A protein surface that mixes charged and nonpolar groups poses a double problem: a binder must cover the hydrocarbon while compensating any charge it removes from water. The surface considered here belongs to a DUF1330 domain-containing protein from Rhodospirillales, and the binder is a nanobody. All structures and binding outcomes below are computed predictions rather than measurements.

The target sequence is MAAYVIYNLTELVDEKAMGDYVQKFNAMFGKYDGKVLAIAPDFDVLEGDWNAERVVIIEFADMHALKRWHDADEYHPLIKLRQSAARGDMIALTGLG

The starting nanobody is QVQLQESGGGLVQPGGSLRLSCSASGSDFRIFTMGWYRQALGKQRELVANISPRGRTKYIDSVKGRFTISRDNAKNMVYLQMNSLKPEDTAVYFCNAIGLGKTPSEGLQDYWGQGTQVTVSS

Predicted starting complex, target first:
Amino acid sequence: MAAYVIYNLTELVDEKAMGDYVQKFNAMFGKYDGKVLAIAPDFDVLEGDWNAERVVIIEFADMHALKRWHDADEYHPLIKLRQSAARGDMIALTGLG
Amino acid sequence: QVQLQESGGGLVQPGGSLRLSCSASGSDFRIFTMGWYRQALGKQRELVANISPRGRTKYIDSVKGRFTISRDNAKNMVYLQMNSLKPEDTAVYFCNAIGLGKTPSEGLQDYWGQGTQVTVSS
Repeated sequence: MAAYVIYNLTELVDEKAMGDYVQKFNAMFGKYDGKVLAIAPDFDVLEGDWNAERVVIIEFADMHALKRWHDADEYHPLIKLRQSAARGDMIALTGLG
Repeated sequence: QVQLQESGGGLVQPGGSLRLSCSASGSDFRIFTMGWYRQALGKQRELVANISPRGRTKYIDSVKGRFTISRDNAKNMVYLQMNSLKPEDTAVYFCNAIGLGKTPSEGLQDYWGQGTQVTVSS
């Protein structure tokens, strides 16, 4: 069953630090077999109050693959860098396929 | 590529007002946090105000209540309304566009205008 990360970036605090994060993320992410499906700074709010500046959606083959990435020792420092650069919430969920 | 051009600077008396404009040319203006920075003679460039793609604003304390940043995404314009100007506001004001690209391979994009002089003199 495919698994998904949804990252809801609510406030970008430090654009240069976020740029550094993105560069480092791109350098390491290829070995985790994830697929970035959406990077959405320009989205439409159809209903309700959606408090985000950017939404990111990443697909993995399953939840084990997703957690192998998120829990990786090499990713841990990048989590800290990302959180220093932005406020947001990240969830993981299992898809139907 | 984004090209930025400022206008609206000039000489004004203390207590006066000016409105700075920044015209952005190029694609995807809507993805950028737009900002105004200033640099007084002999000082480092400092943030004055910025406005996110979705309209979230930030101001330094010394300009809160006096300056207002706004954007018009349809016209690719950002504005800085400056009221109750003080001699301490004298500086070259720069327009900035900073943002992340729409694809994973794009990195941070950071563009600057040439600057416009604001002089507040008694």

Numbering is sequential along each chain, not by an antibody scheme. Substitutions are always in the binder, and each candidate is built on and compared with the reference, the best design so far.

The first candidate changes proline 53 to arginine in CDR2 and proline 104 to tryptophan in CDR3. Pro53 grazes target Glu53, while Pro104 lies against target Val36 and Ile39, its backbone hydrogen-bonded to Asn26. The pair is predicted to improve binding, and this candidate becomes the reference. Arg53 forms a salt bridge with target Asp42 and hydrogen bonds to the backbone of Pro41 and Glu53. Trp104 keeps the backbone bond and meets target Met18, Tyr21, Val22, Ile39 and Val56. Both charge pairing and nonpolar burial plausibly contribute.

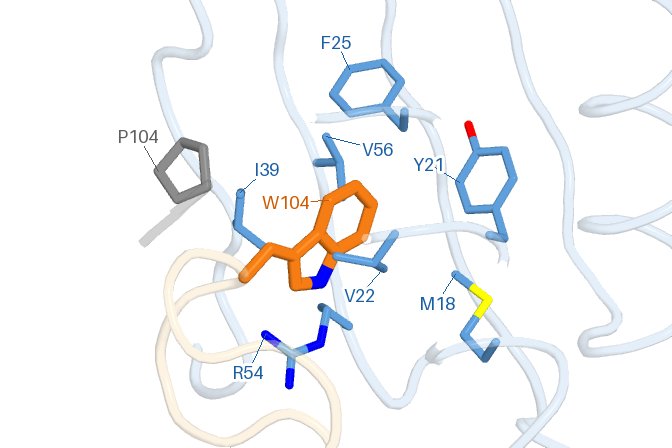
Proline 104 to tryptophan, with the old side chain gray, the new one orange and target residues, including Met18, Tyr21, Val22 and Ile39, blue. Only one of the repeated predictions is pictured each time, with dashes for its possible hydrogen bonds; the text goes by what most predictions agree on, which may be fewer bonds.

Next come leucine 100 to phenylalanine and glycine 101 to phenylalanine, in CDR3. Leu100 rests on the helical target residues Met18 and Val22, and Gly101 makes a backbone hydrogen bond to target Arg54. Owing to these substitutions, the modelled complex weakens. Phe100 adds contact with target Gly19 and takes up a backbone bond to Arg54, but Phe101 only brushes that arginine, and binder Arg30 loses its salt bridge. Two rings may crowd the loop.

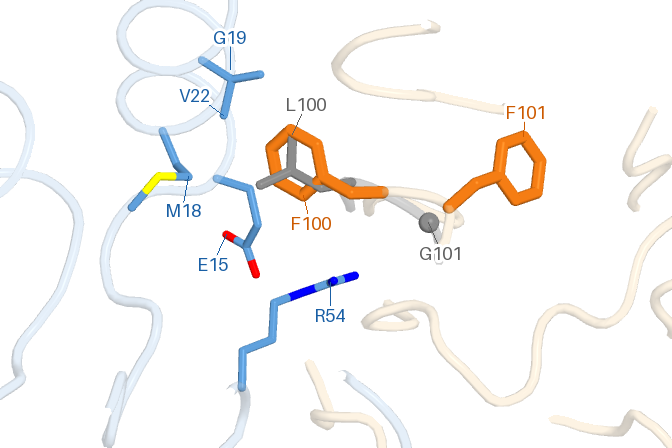
Leucine 100 and glycine 101 to phenylalanine, near target Met18, Val22 and Arg54.

The third candidate combines isoleucine 31 to leucine in CDR1 with lysine 58 to threonine in CDR2. Ile31 contacts target Pro41, and Lys58 grazes target Val13. All told, the variant is predicted to bind no differently, and the reference stands. Leucine preserves the nonpolar contact, and although Thr58 makes no steady contact, there was little to lose.

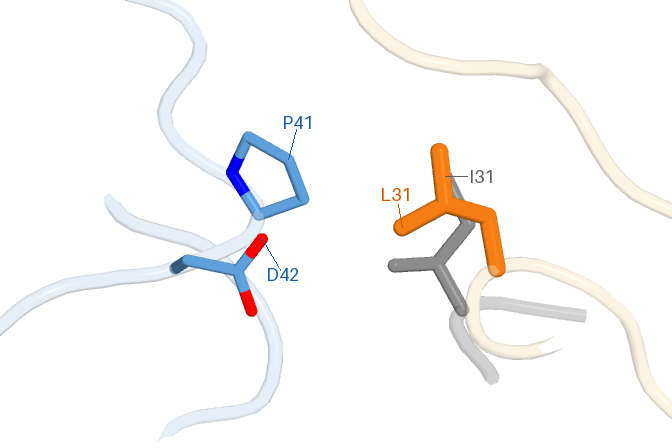
Isoleucine 31 to leucine, beside target Pro41 and Asp42.

Arginine 56 to lysine, in CDR2, is then paired with glycine 101 to leucine. Arg56 lies against target Glu11 in a salt bridge, and Gly101 bonds to target Arg54. This combination is expected to impair binding. Lys56 retains the bridge, whereas Leu101 loses the backbone bond and binder Arg30 again parts from target Asp42. The recurrence suggests that a side chain at 101 disturbs the fit.

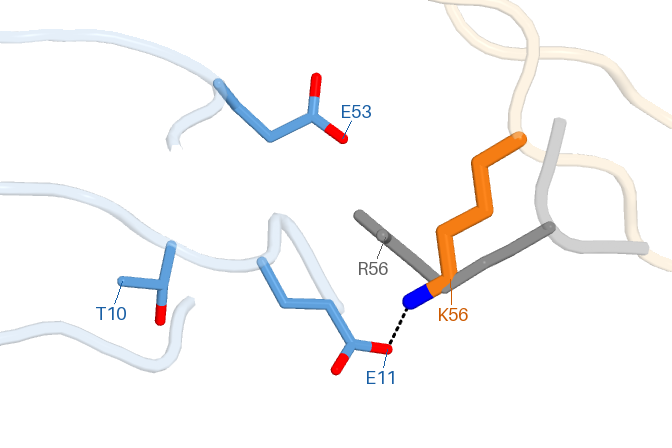
Arginine 56 to lysine, near target Glu11 and Glu53.

Another candidate joins arginine 56 to lysine, at the same salt bridge, with leucine 108 to methionine. Leu108, in CDR3, covers target Glu15, Lys16 and Gly19. Owing to this pair, the predicted complex weakens sharply, and no reliable arrangement emerges. Since lysine could hold the bridge before, suspicion falls on the more flexible methionine, though the severity is unexplained.

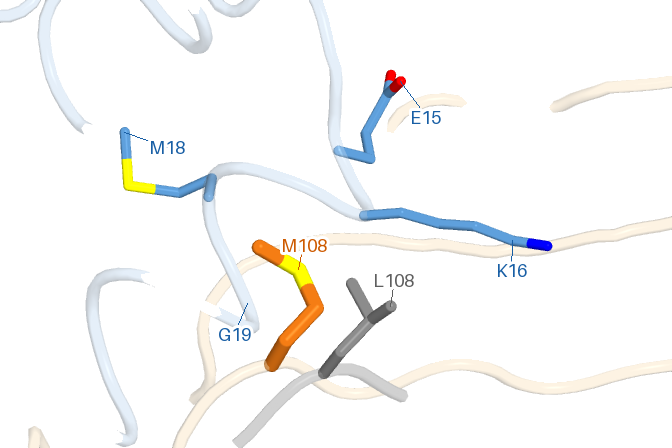
Leucine 108 to methionine, near target Glu15, Lys16 and Gly19.

The sixth candidate carries isoleucine 31 to valine and arginine 54 to tryptophan. Ile31 touches target Pro41, while binder Arg54, in CDR2, lies against target Glu53 and bonds to the Ala52 backbone. All told, the variant is expected to bind more weakly. Valine seems too short to hold Pro41, and tryptophan stays against Glu53 without the hydrogen bond.

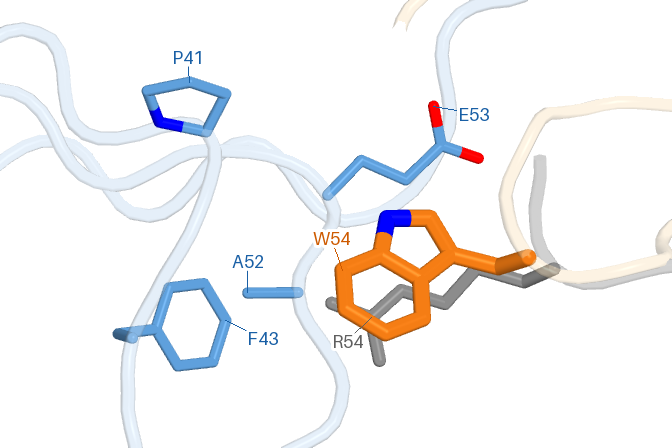
Arginine 54 to tryptophan, near target Ala52 and Glu53.

Threonine 33 to tyrosine, in CDR1, comes with glycine 101 to lysine. Thr33 touches and hydrogen-bonds to target Glu15, and Gly101 bonds to target Arg54. Together the substitutions are predicted to impair binding severely. The model settles on no dependable placement; tyrosine may be too bulky, and lysine would bring positive charge toward the target's arginine.

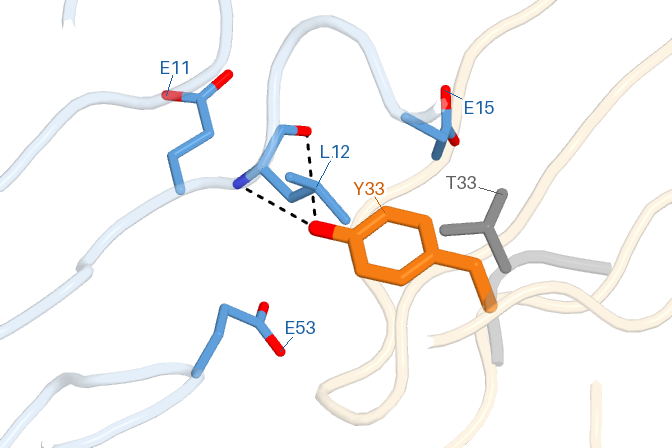
Threonine 33 to tyrosine, near target Leu12 and Glu15.

Threonine 33 to arginine and leucine 108 to aspartate alter two residues that both contact target Glu15. Owing to these substitutions, the computed complex weakens greatly and has no well-defined geometry. Aspartate would replace nonpolar cover with a like charge near the glutamate, and arginine may not fit where threonine does.

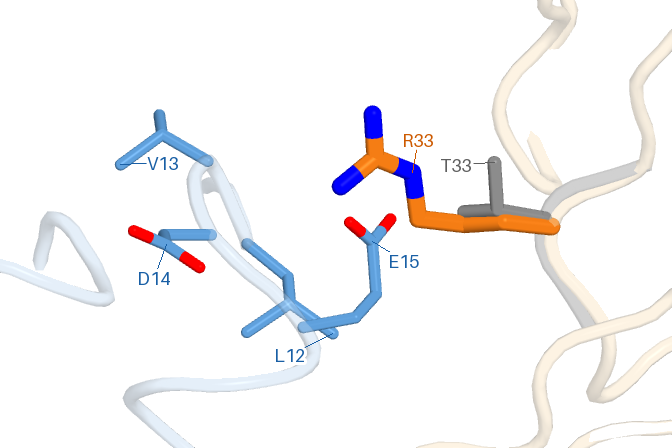
Threonine 33 to arginine, overlaid on the reference pose near target Asp14 and Glu15.

The ninth candidate changes isoleucine 98 to proline and leucine 100 to threonine. Ile98, in CDR3, rests on target Glu15 and Lys16, and Leu100 on Met18 and Val22. All told, the variant is predicted to bind far more weakly, without a credible docking. Proline could distort the loop, while threonine offers the helix less hydrocarbon.

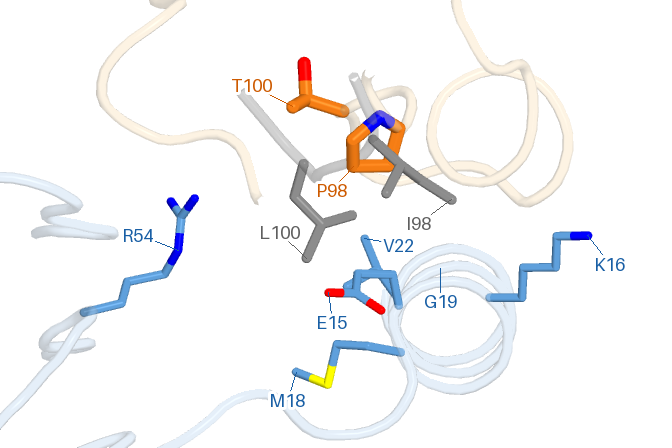
Isoleucine 98 to proline and leucine 100 to threonine, overlaid on the reference pose near target Lys16, Met18 and Val22.

Isoleucine 31 to leucine, at target Pro41, returns alongside leucine 100 to aspartate, at target Met18 and Val22. The pair is expected to impair binding greatly, and no trustworthy complex is found. Leu31 was tolerated earlier, so the likelier cause is a carboxylate placed against nonpolar side chains.

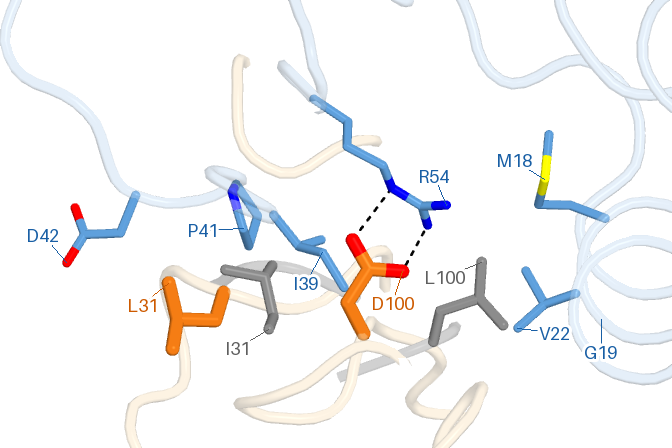
Isoleucine 31 to leucine and leucine 100 to aspartate, near target Pro41, Met18 and Val22.

The next candidate introduces arginine 30 to tyrosine, in CDR1, and arginine 54 to asparagine. Arg30 forms a salt bridge with target Asp42, and binder Arg54 contacts target Ala52 and Glu53. Owing to these substitutions, the modelled complex strengthens, and it becomes the reference. Tyr30 lies against Asp42 and hydrogen-bonds to it, while Asn54 bonds to Glu53. With binder Arg53 already serving this acidic region, neutral donors may suffice and cost less to desolvate.

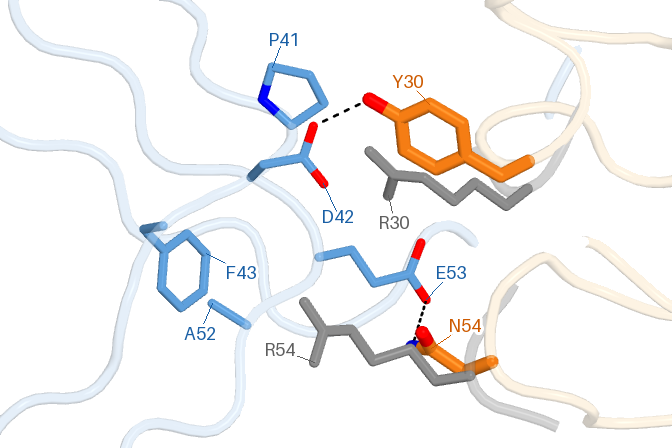
Arginine 30 to tyrosine and arginine 54 to asparagine, near target Asp42 and Glu53.

Threonine 33 to lysine is combined with tryptophan 104 to leucine. Thr33 bonds to target Glu15, and Trp104 now contacts target Met18, Val22, Ile39, Arg54 and Val56. All told, the variant is expected to bind more weakly. Lys33 gains a salt bridge with Glu15, but Leu104 keeps only Ile39 of those partners, turning to target Phe25 and Val36. The smaller side chain probably leaves the patch underfilled.

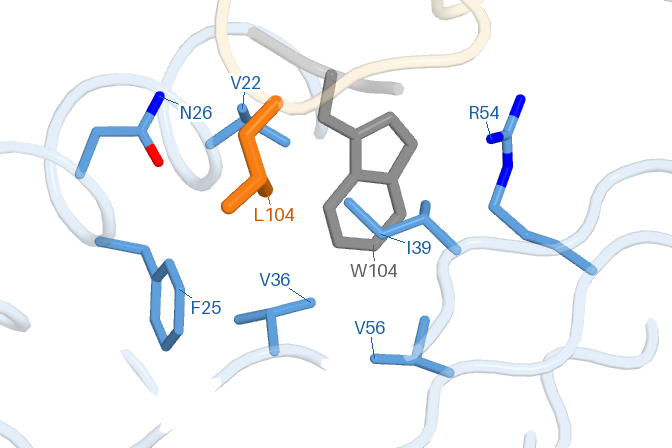
Tryptophan 104 to leucine, among target Val22, Phe25, Val36 and Ile39.

The thirteenth candidate takes isoleucine 98 to phenylalanine, at target Glu15 and Lys16, and tryptophan 104 to proline, at the nonpolar patch. These substitutions are predicted to impair binding drastically. The nanobody docks differently, with Phe98 against target Ile39, Pro41 and Arg54, and Pro104 without a lasting contact. Proline served in the starting design, so its return alone may not explain the shift.

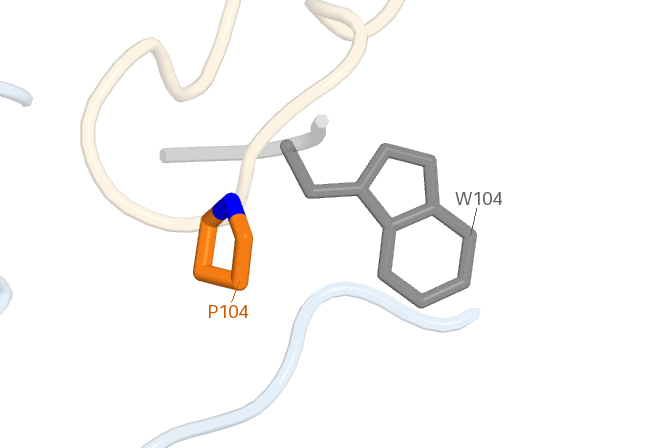
Tryptophan 104 to proline, with the reference binder overlaid on the new pose and no target residue near enough to draw.

Isoleucine 98 to phenylalanine is also tested with leucine 108 to glutamate; both original residues lie on target Glu15 and Lys16. Owing to the pair, the predicted complex weakens greatly, leaving its geometry uncertain. The ring may fit poorly, and glutamate could repel Glu15.

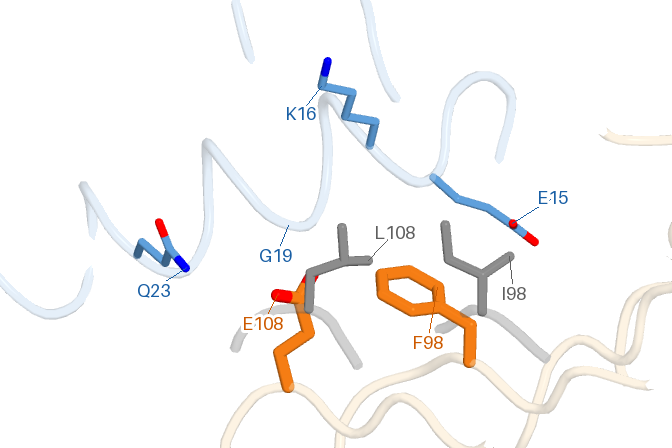
Isoleucine 98 to phenylalanine and leucine 108 to glutamate, near target Glu15 and Lys16.

Tyrosine 30 to phenylalanine and arginine 56 to asparagine affect, respectively, the hydrogen bond to target Asp42 and the salt bridge to target Glu11. All told, the variant is predicted to bind about as well, and the reference is retained. Phe30 still touches Asp42, but both polar links disappear, as does the salt bridge of binder Arg53. They may be too exposed to water to contribute much.

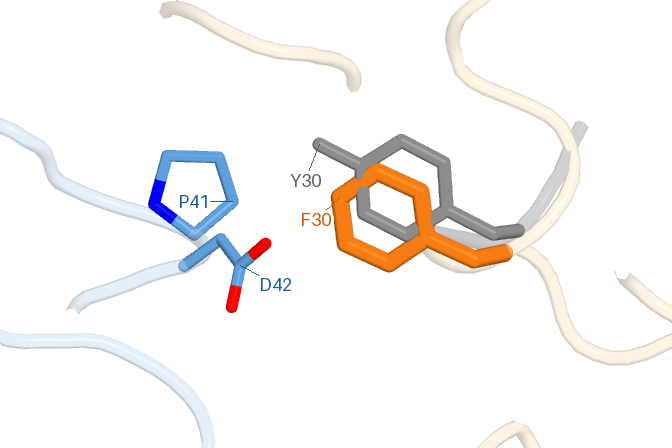
Tyrosine 30 to phenylalanine, beside target Pro41 and Asp42.

Tyrosine 30 to arginine, at target Asp42, is then joined to tryptophan 104 to leucine, at the patch around target Met18 and Val56. This is expected to impair binding. Arg30 regains its salt bridge, though binder Asp28 comes close to the like-charged Asp42, and Leu104 again shifts toward target Phe25 and Val36. Two setbacks sharing this leucine suggest that the larger ring matters.

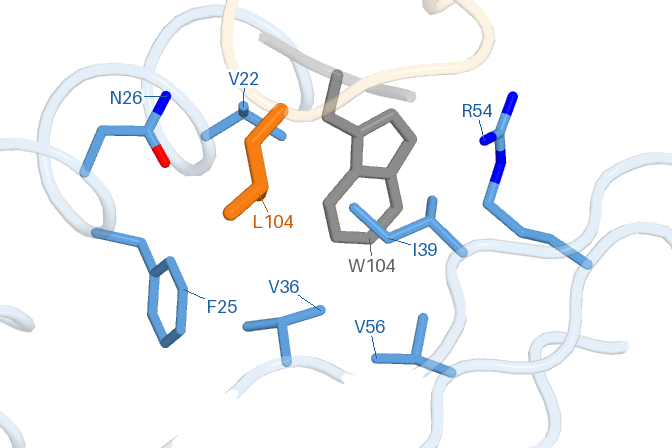
Tryptophan 104 to leucine, near target Phe25, Asn26, Val36 and Ile39.

Leucine 100 to tyrosine and glycine 101 to tryptophan replace the residues facing target Met18, Val22 and Arg54. Owing to these substitutions, the computed complex weakens severely, with no convincing placement. As with the two phenylalanines, crowding is a reasonable inference.

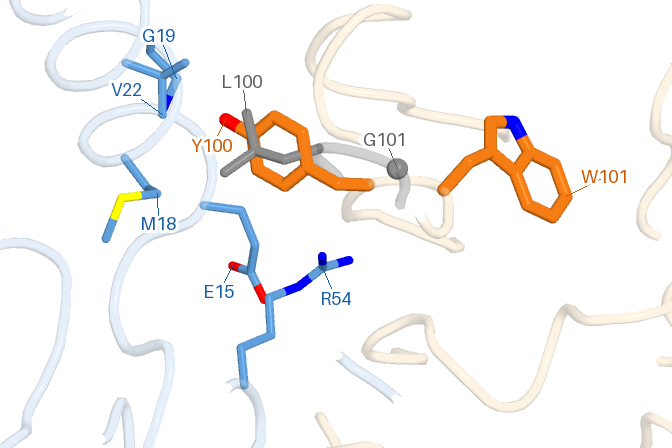
Leucine 100 to tyrosine and glycine 101 to tryptophan, near target Met18, Val22 and Arg54.

A further candidate changes serine 52 to lysine in CDR2 and lysine 102 to arginine in CDR3. Ser52 has no steady partner, while Lys102 touches target Pro41 and bonds through its backbone to target Arg54. All told, the variant is predicted to bind more strongly, and it becomes the reference. Lys52 forms a salt bridge with target Glu15 and a hydrogen bond to the Val13 backbone. Arg102 keeps the old contacts and takes over the Asp42 bridge from binder Arg53, while Asn54 switches to target Glu11. Improved charge pairing is the likely reason, although neither substitution is tested alone.

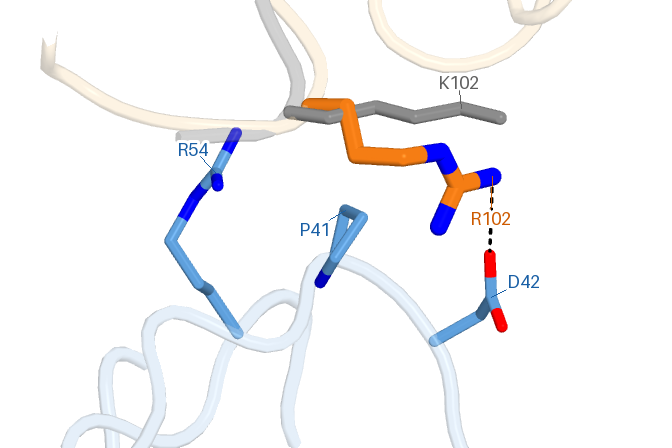
Lysine 102 to arginine, near target Pro41, Asp42 and Arg54.

This last reference is the best design overall, with a confidently modelled interface and far better predicted binding than the start. It carries Tyr30, Lys52, Arg53, Asn54, Arg102 and Trp104, and its sequence is QVQLQESGGGLVQPGGSLRLSCSASGSDFYIFTMGWYRQALGKQRELVANIKRNGRTKYIDSVKGRFTISRDNAKNMVYLQMNSLKPEDTAVYFCNAIGLGRTWSEGLQDYWGQGTQVTVSS

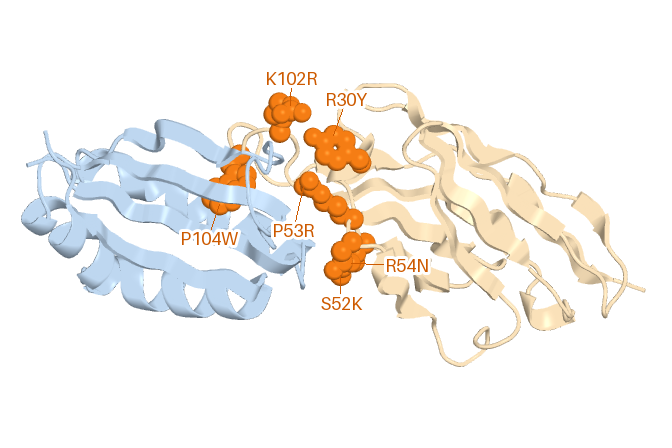
The final complex, with the target pale blue, the binder pale orange and side chains that differ from the start as orange spheres.

For this target, the predictions favor a nonpolar CDR3 contact surrounded by cations and hydrogen-bond donors. In the binder, that means a large aromatic at 104 over target Met18, Tyr21, Val22, Ile39 and Val56, aliphatic Ile98, Leu100 and Leu108 along the target helix, and glycine at 101 beside target Arg54. Around these, they favor Lys52 and the small Thr33 at target Glu15, Arg53 and Arg102 near target Pro41 and Asp42, and isoleucine or leucine at 31. Neutral residues serve at 30 and 54, and positions 56 and 58 appear permissive. Because substitutions came in pairs, individual assignments remain inferences, but the predictions argue against acids at 100 or 108, bulk at 33 or 101, proline or an aromatic ring at 98, and a smaller side chain at 104.